Client: The target is heterogeneous nuclear ribonucleoprotein L-like isoform X2 from Dendronephthya gigantea: MYSLKKESNPIPNPLHDTPPSRVIHCRAVADGTKETDLIGVLQPFGKITYVALLPKIRQALVEFEDIDSAVALVRFAQGNPIVLLGRQMYVNFSKSQEIKRLLNTKISIPAPRSLKSPNI

The starting nanobody, numbered sequentially along its chain, is: QVQLQESGGGLVQAGGSLRLSCAASGSISSFNSMGWYRQAPGKQRELVAVIIKHAELYADSVKGRFTISRDNAKNTVYLQMDSLRPEDTAVYYCNAARVTGGIEDYWGQGTQVTVSS

Predicted complex (target, then binder):
Amino acid sequence: MYSLKKESNPIPNPLHDTPPSRVIHCRAVADGTKETDLIGVLQPFGKITYVALLPKIRQALVEFEDIDSAVALVRFAQGNPIVLLGRQMYVNFSKSQEIKRLLNTKISIPAPRSLKSPNI
Amino acid sequence: QVQLQESGGGLVQAGGSLRLSCAASGSISSFNSMGWYRQAPGKQRELVAVIIKHAELYADSVKGRFTISRDNAKNTVYLQMDSLRPEDTAVYYCNAARVTGGIEDYWGQGTQVTVSS
């Protein structure tokens, strides 16, 4: 009788192999989160060029300057929870459809930085 | 075709140190990231440390004890492991990743680290 062999797990992708993007979709963002809190937990992964915090729906979009930073964040989060104000926040690469849905929600954005349009 | 070769594993007493090396057959500056993963018996492979252009990132379980570094001239990535504990016992794998449209991962063969109490 053959035993089933456990296959090596690949590095998990939390939302079924979403293509890499410089834009990160954050979910379950803790109530009371400010932009500075969000930047504080994500800045160790690299330079952030865009933030859209959506507190009513507890979501955010965060753009990194470098795709390396975004990839590192998503892969790090697979096994190392990103904790913000005591609650796990979930991150994945953003999809154009999710960007459209979030942009249809009223967005509070801090003073402008140099921003690039999200990939749609 | 990229090949990664790990070295520096072995048996060490708790509290001791080891330095792992990962030599790449090509230029490591062409990768978006390089890093170390580990897999203990019966557990999933987990990220230990990763180095990208402007950051070094560590799993919480190793912060302050492990240091990732690279030498681009030698095409080599290192993991300095200090204050080793028995729970650090695992096969350690070198990883390199390239983003082309998706993520291309390259893996070494692994090197065993065993920490005795």

Consultant: Every structure and binding outcome here comes from a structure prediction model's assessment of the interface, not from measurement.

Client: What does Ser30→Arg/Ile52→Ser do to the binder?

Consultant: Ser30 in CDR1 has no stable contact, while Ile52 in CDR2 rests against the target's helical Asp68, Ser69 and Ala72. The variant is a better predicted binder and becomes the running best. Arg30 stays free and Ser52 only grazes the helix, but the binder resettles: its Asn32 reaches target Val71, Val50 meets target Phe76, and Lys53 forms a salt bridge with target Asp68. A smaller residue at 52 may allow this fit.

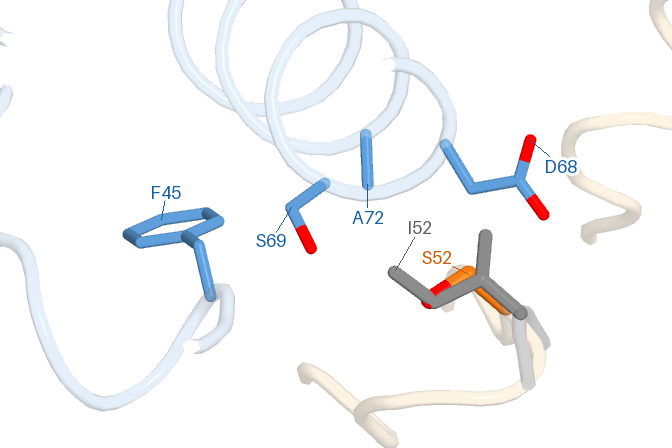
Ile52→Ser, with the old side chain gray, the new one orange, and target Phe45, Asp68, Ser69 and Ala72 blue. Throughout, dashed lines are the polar contacts of just the one model drawn; the text counts only contacts that most of the models share.

Client: What about Val50→Thr/Tyr58→Phe?

Consultant: In CDR2, Val50 leans on target Phe76, which Tyr58 only brushes. The prediction scores far below the running best. The binder moves, Thr50 loses that contact and Asn32 leaves target Val71, while Phe58 remains peripheral. Lost nonpolar contact or the missing tyrosine hydroxyl could be responsible.

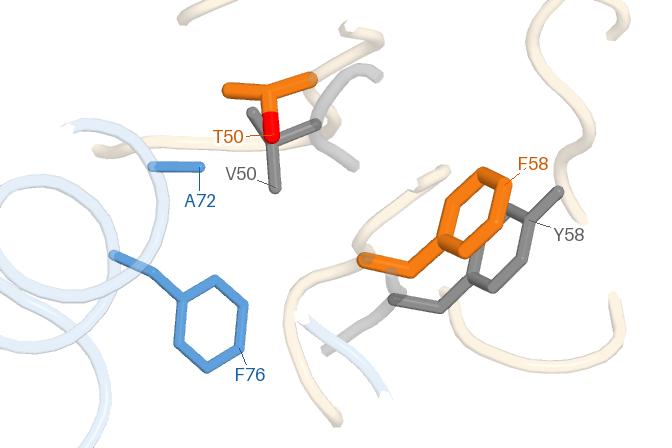
Val50→Thr/Tyr58→Phe beside target Ala72 and Phe76.

Client: And Asn32→Arg/Ile103→Glu?

Consultant: Asn32 hydrogen-bonds to target Asp68 and touches Val71; Ile103 in CDR3 lies against target Pro20, Arg75 and Phe93. This variant is far less likely to bind, by the model, and cannot be placed reliably. The new charges look complementary to Asp68 and Arg75, but arginine may be too long, and glutamate may suit Pro20 and Phe93 poorly.

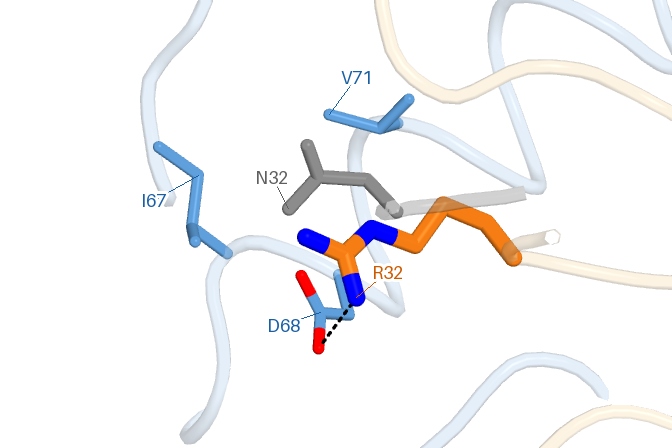
Asn32→Arg with target Ile67, Asp68 and Val71.

Client: How does Tyr58→Gln/Tyr106→Ala fare?

Consultant: Tyr58 skims target Phe76, and Tyr106 in CDR3 has no lasting contact. The result is a much poorer predicted binder. Gln58 still skims Phe76, but the binder shifts and its Leu57 leaves target Pro44. The contacts explain little; perhaps the tyrosines support the binder's own loops.

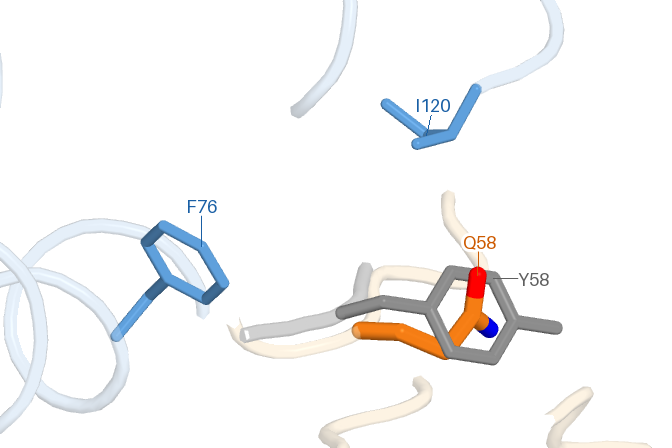
Tyr58→Gln with target Phe76 and Ile120.

Client: What happens with Val99→Leu/Gly102→Tyr in CDR3?

Consultant: Val99 touches target Pro20 and Ile67, and Gly102 just reaches Pro20. In the model, this scores far below the running best. Both larger residues keep the same partners, while the binder moves and its Val50 loses target Phe76. Extra bulk or lost glycine flexibility may disturb the loop.

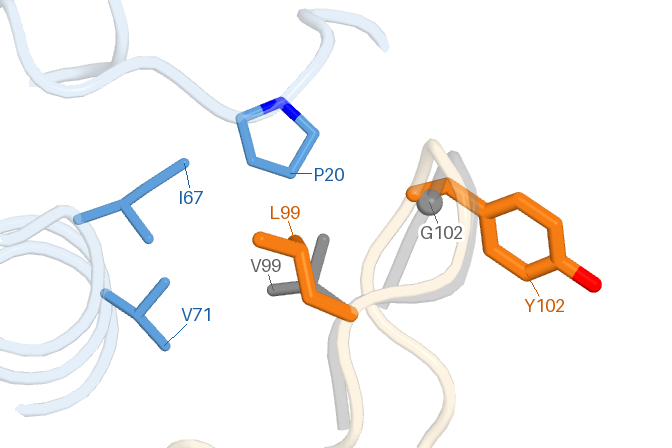
Val99→Leu/Gly102→Tyr near target Pro20, Ile67 and Val71.

Client: And Leu57→Val/Ala59→Val in CDR2?

Consultant: Leu57 covers target Pro44, Phe45 and Phe76, while Ala59 hardly reaches Phe76 and Asn80. The pair is more likely to bind, by the model, and is carried forward. Val57 keeps both phenylalanines, Val59 settles against Phe76 and Asn80, and binder Ser33 gains target Ala72. Two compact, branched side chains plausibly fit this aromatic patch better.

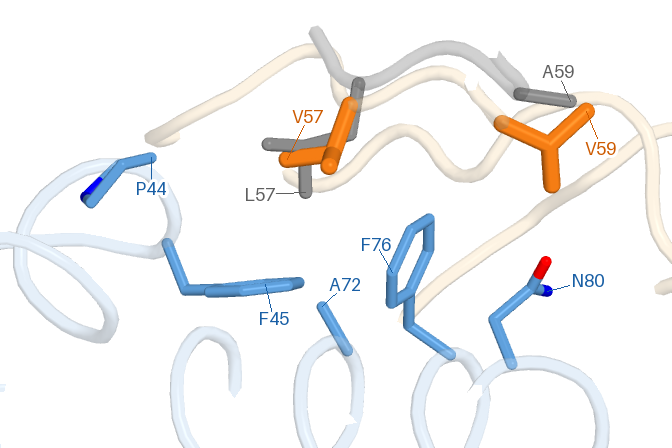
Leu57→Val/Ala59→Val with target Pro44, Phe45, Ala72, Phe76 and Asn80.

Client: What comes of Val50→Asn/Ser52→Asn?

Consultant: Val50 now contacts target Ala72 and Phe76, and Ser52 contacts Asp68. The prediction scores about level with the running best, which stays. The binder shifts, Asn50 only grazes Ala72, and nearby packing is lost, but Asn52 hydrogen-bonds to the Asp68 backbone. That bond may offset the losses.

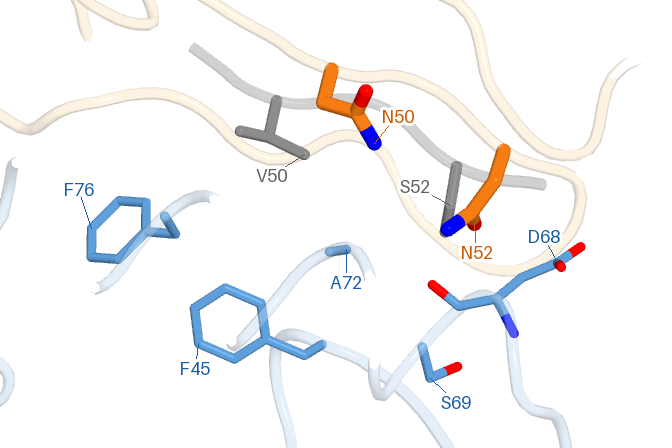
Val50→Asn/Ser52→Asn with target Phe45, Asp68, Ser69, Ala72 and Phe76.

Client: How about Val59→Ile/Asp105→Ser?

Consultant: Val59 sits against target Phe76 and Asn80, and Asp105 in CDR3 forms a salt bridge with target Arg75. This is a far poorer predicted binder. Ile59 keeps the same partners, while binder Ser105 and Asn95 hydrogen-bond to Arg75 and Ala97 touches it. These neutral contacts probably cannot replace the charge pair, though Ile59 may also contribute.

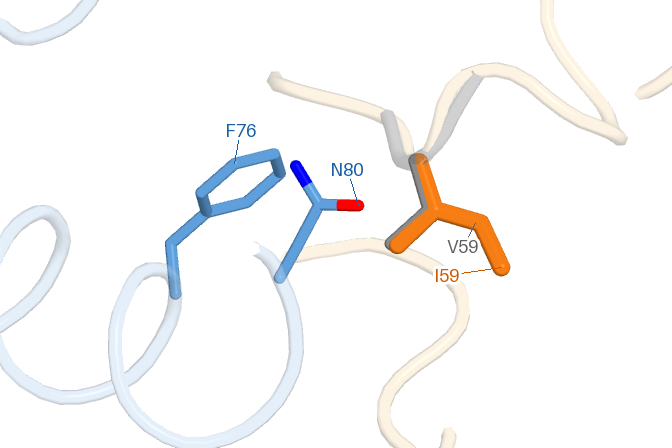
Val59→Ile by target Phe76 and Asn80, with the old binder laid onto the new pose.

Client: What does Asn32→Lys/Ile103→Trp give?

Consultant: Asn32 hydrogen-bonds to target Asp68, and Ile103 meets Pro20, Arg75 and Phe93. By the model, the variant is much less likely to bind. Yet Lys32 forms a salt bridge with Asp68, and Trp103 adds target Asn13, Leu15 and Val71 while leaving Pro20. The larger residues may push the binder out of position, so more contacts need not mean a better fit.

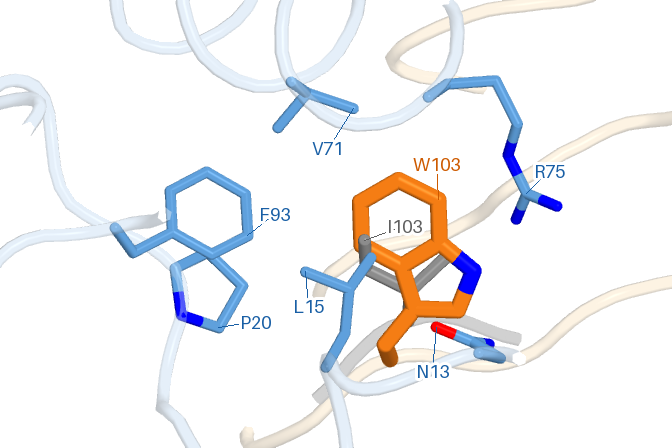
Ile103→Trp among target Asn13, Leu15, Pro20, Val71, Arg75 and Phe93.

Client: And Val50→Lys/Val57→Met?

Consultant: Val50 lies on target Ala72 and Phe76, and Val57 on Phe45 and Phe76. The modelled complex scores far below the running best. No dependable arrangement emerges, so the new contacts are unknown. Burying lysine's charge against a nonpolar surface is a plausible cost.

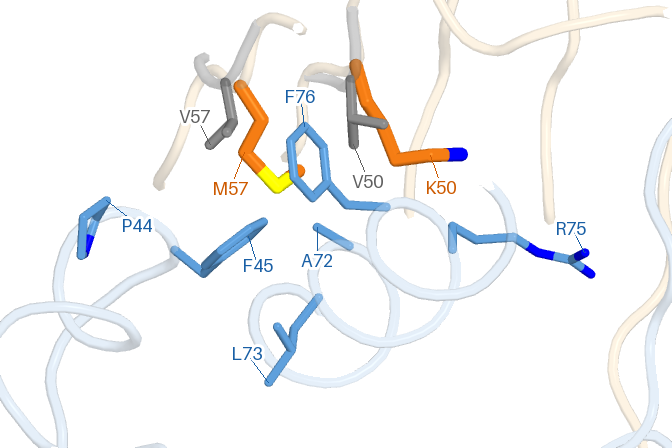
Val50→Lys/Val57→Met laid onto the earlier design's pose, near target Phe45, Ala72, Leu73 and Phe76.

Client: What about Val59→Ala/Ile103→Thr?

Consultant: Val59 meets target Phe76 and Asn80; Ile103 meets Pro20, Arg75 and Phe93. This makes a much poorer predicted binder. Both smaller residues nearly lose those partners. The shifted binder gains contacts from Leu47 to target Gly79 and Lys53 to target Asp68, apparently too little to replace the lost packing.

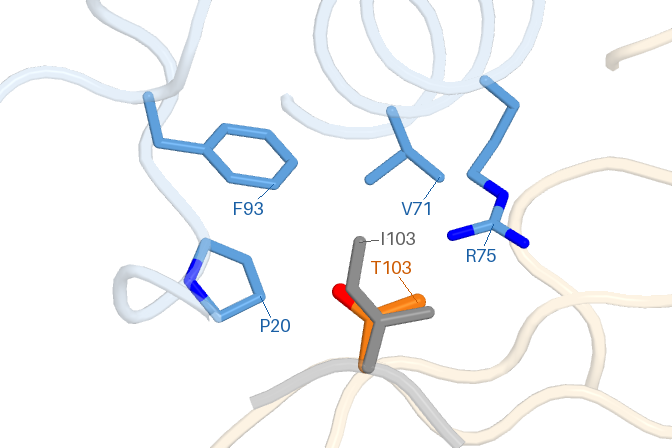
Ile103→Thr with target Pro20, Val71, Arg75 and Phe93.

Client: How does Tyr58→Trp/Gly101→Ile compare?

Consultant: Tyr58 brushes target Phe76, and Gly101 in CDR3 brushes Pro19 and Pro20. The variant is less likely to bind, by the model. Both replacements remain just as marginal, so the contacts do not explain the drop.

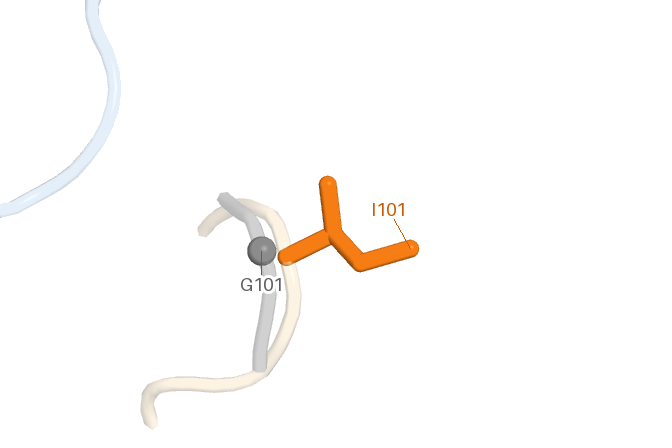
Gly101→Ile, with no target residue close enough to be drawn.

Client: And His54→Gln/Ile103→Gln?

Consultant: His54 in CDR2 hydrogen-bonds to target Asp66, while Ile103 occupies the patch around Pro20 and Phe93. The prediction scores far below the running best, with the binder's placement uncertain. A polar residue at 103 may again suit that patch poorly, but losing histidine could matter too.

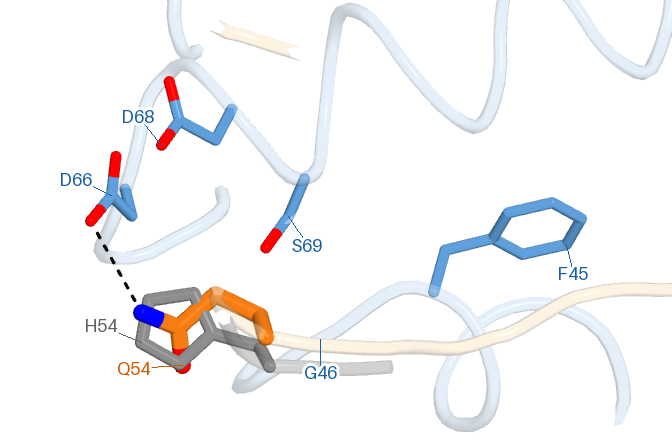
His54→Gln near target Phe45, Gly46, Asp66, Asp68 and Ser69.

Client: What follows from Ser33→Gln/Ser52→Asp?

Consultant: Ser33 in CDR1 touches target Ala72, and Ser52 touches Asp68. The pair is far less likely to bind, by the model, which finds no convincing placement. Asp52 may be repelled by Asp68, and glutamine would bring a polar group to a nonpolar stretch of helix.

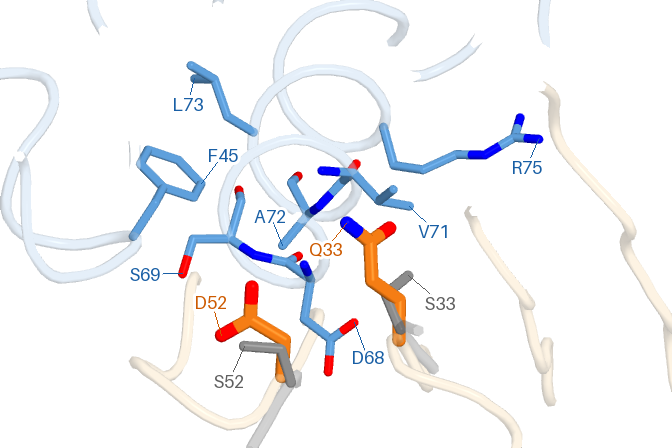
Ser33→Gln/Ser52→Asp laid onto the earlier design's pose, near target Asp68, Ser69, Val71 and Ala72.

Client: How about His54→Ser/Val59→Ala?

Consultant: His54 bonds to target Asp66, and Val59 rests on Phe76 and Asn80. This is a poorer predicted binder. In a shifted arrangement, Ser54 hydrogen-bonds to target Ser69 instead, and Ala59 scarcely reaches its partners. Either the lost Asp66 bond or the thinner packing could account for it.

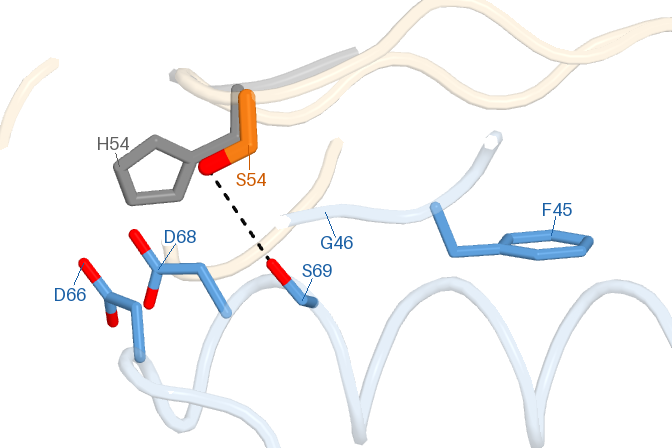
His54→Ser with target Phe45, Gly46, Asp66, Asp68 and Ser69.

Client: And Ser33→Leu/Ala97→Leu?

Consultant: Ser33 contacts target Ala72, and Ala97 in CDR3 lightly touches Val71 and Arg75. The prediction scores above the running best, and both swaps are kept. Leu33 spans Val71, Ala72 and Arg75, and Leu97 presses on Val71. As the binder adjusts, Asn32 leaves Val71 and Val50 leaves Ala72 and Phe76. Fuller hydrophobic coverage of the helix probably outweighs those losses, though neither leucine can be credited alone.

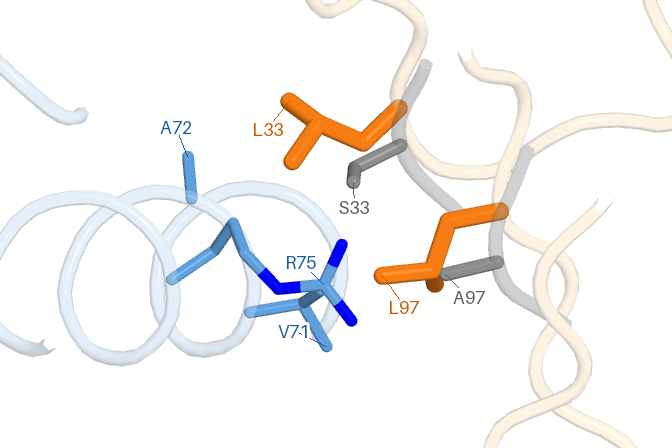
Ser33→Leu/Ala97→Leu with target Val71, Ala72 and Arg75.

Client: Which design is best overall?

Consultant: The one carrying Ser30→Arg/Ser33→Leu/Ile52→Ser/Leu57→Val/Ala59→Val/Ala97→Leu. It is a far better predicted binder than the start, with a confidently modelled interface: QVQLQESGGGLVQAGGSLRLSCAASGSISRFNLMGWYRQAPGKQRELVAVISKHAEVYVDSVKGRFTISRDNAKNTVYLQMDSLRPEDTAVYYCNALRVTGGIEDYWGQGTQVTVSS

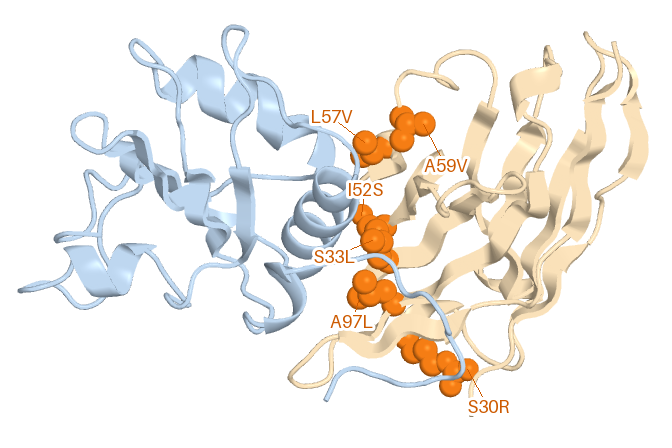
The whole final complex, target pale blue and binder pale orange, with side chains that differ from the start as orange spheres.

Client: What does this target want from a binder?

Consultant: The predictions favor medium-sized hydrophobic side chains: Leu33 and Leu97 on the target helix around Val71, Val99 and Ile103 on target Pro20, and Ile103 also on Phe93. Binder Leu47, Ala55 and Val57 cover the target's Phe45 and Phe76 patch, while framework Tyr37 and Trp107 meet target Ile11. Valine at 59 also appears favored, though it is not among the final design's firm contacts.

Around these, the predictions favor matched polar partners: binder Asn32 with target Asp68, His54 with Asp66, Lys53 with both aspartates, and binder Asp105 with target Arg75. Position 52 seems to suit a small, neutral residue.

Because the swaps come in pairs, the cautions are inferences. The predictions argue against polar or oversized residues at binder position 103, long cations at 32 or 50, an acid at 52, removing the charge at 105, replacing Tyr58, and adding bulk at Gly101 or Gly102.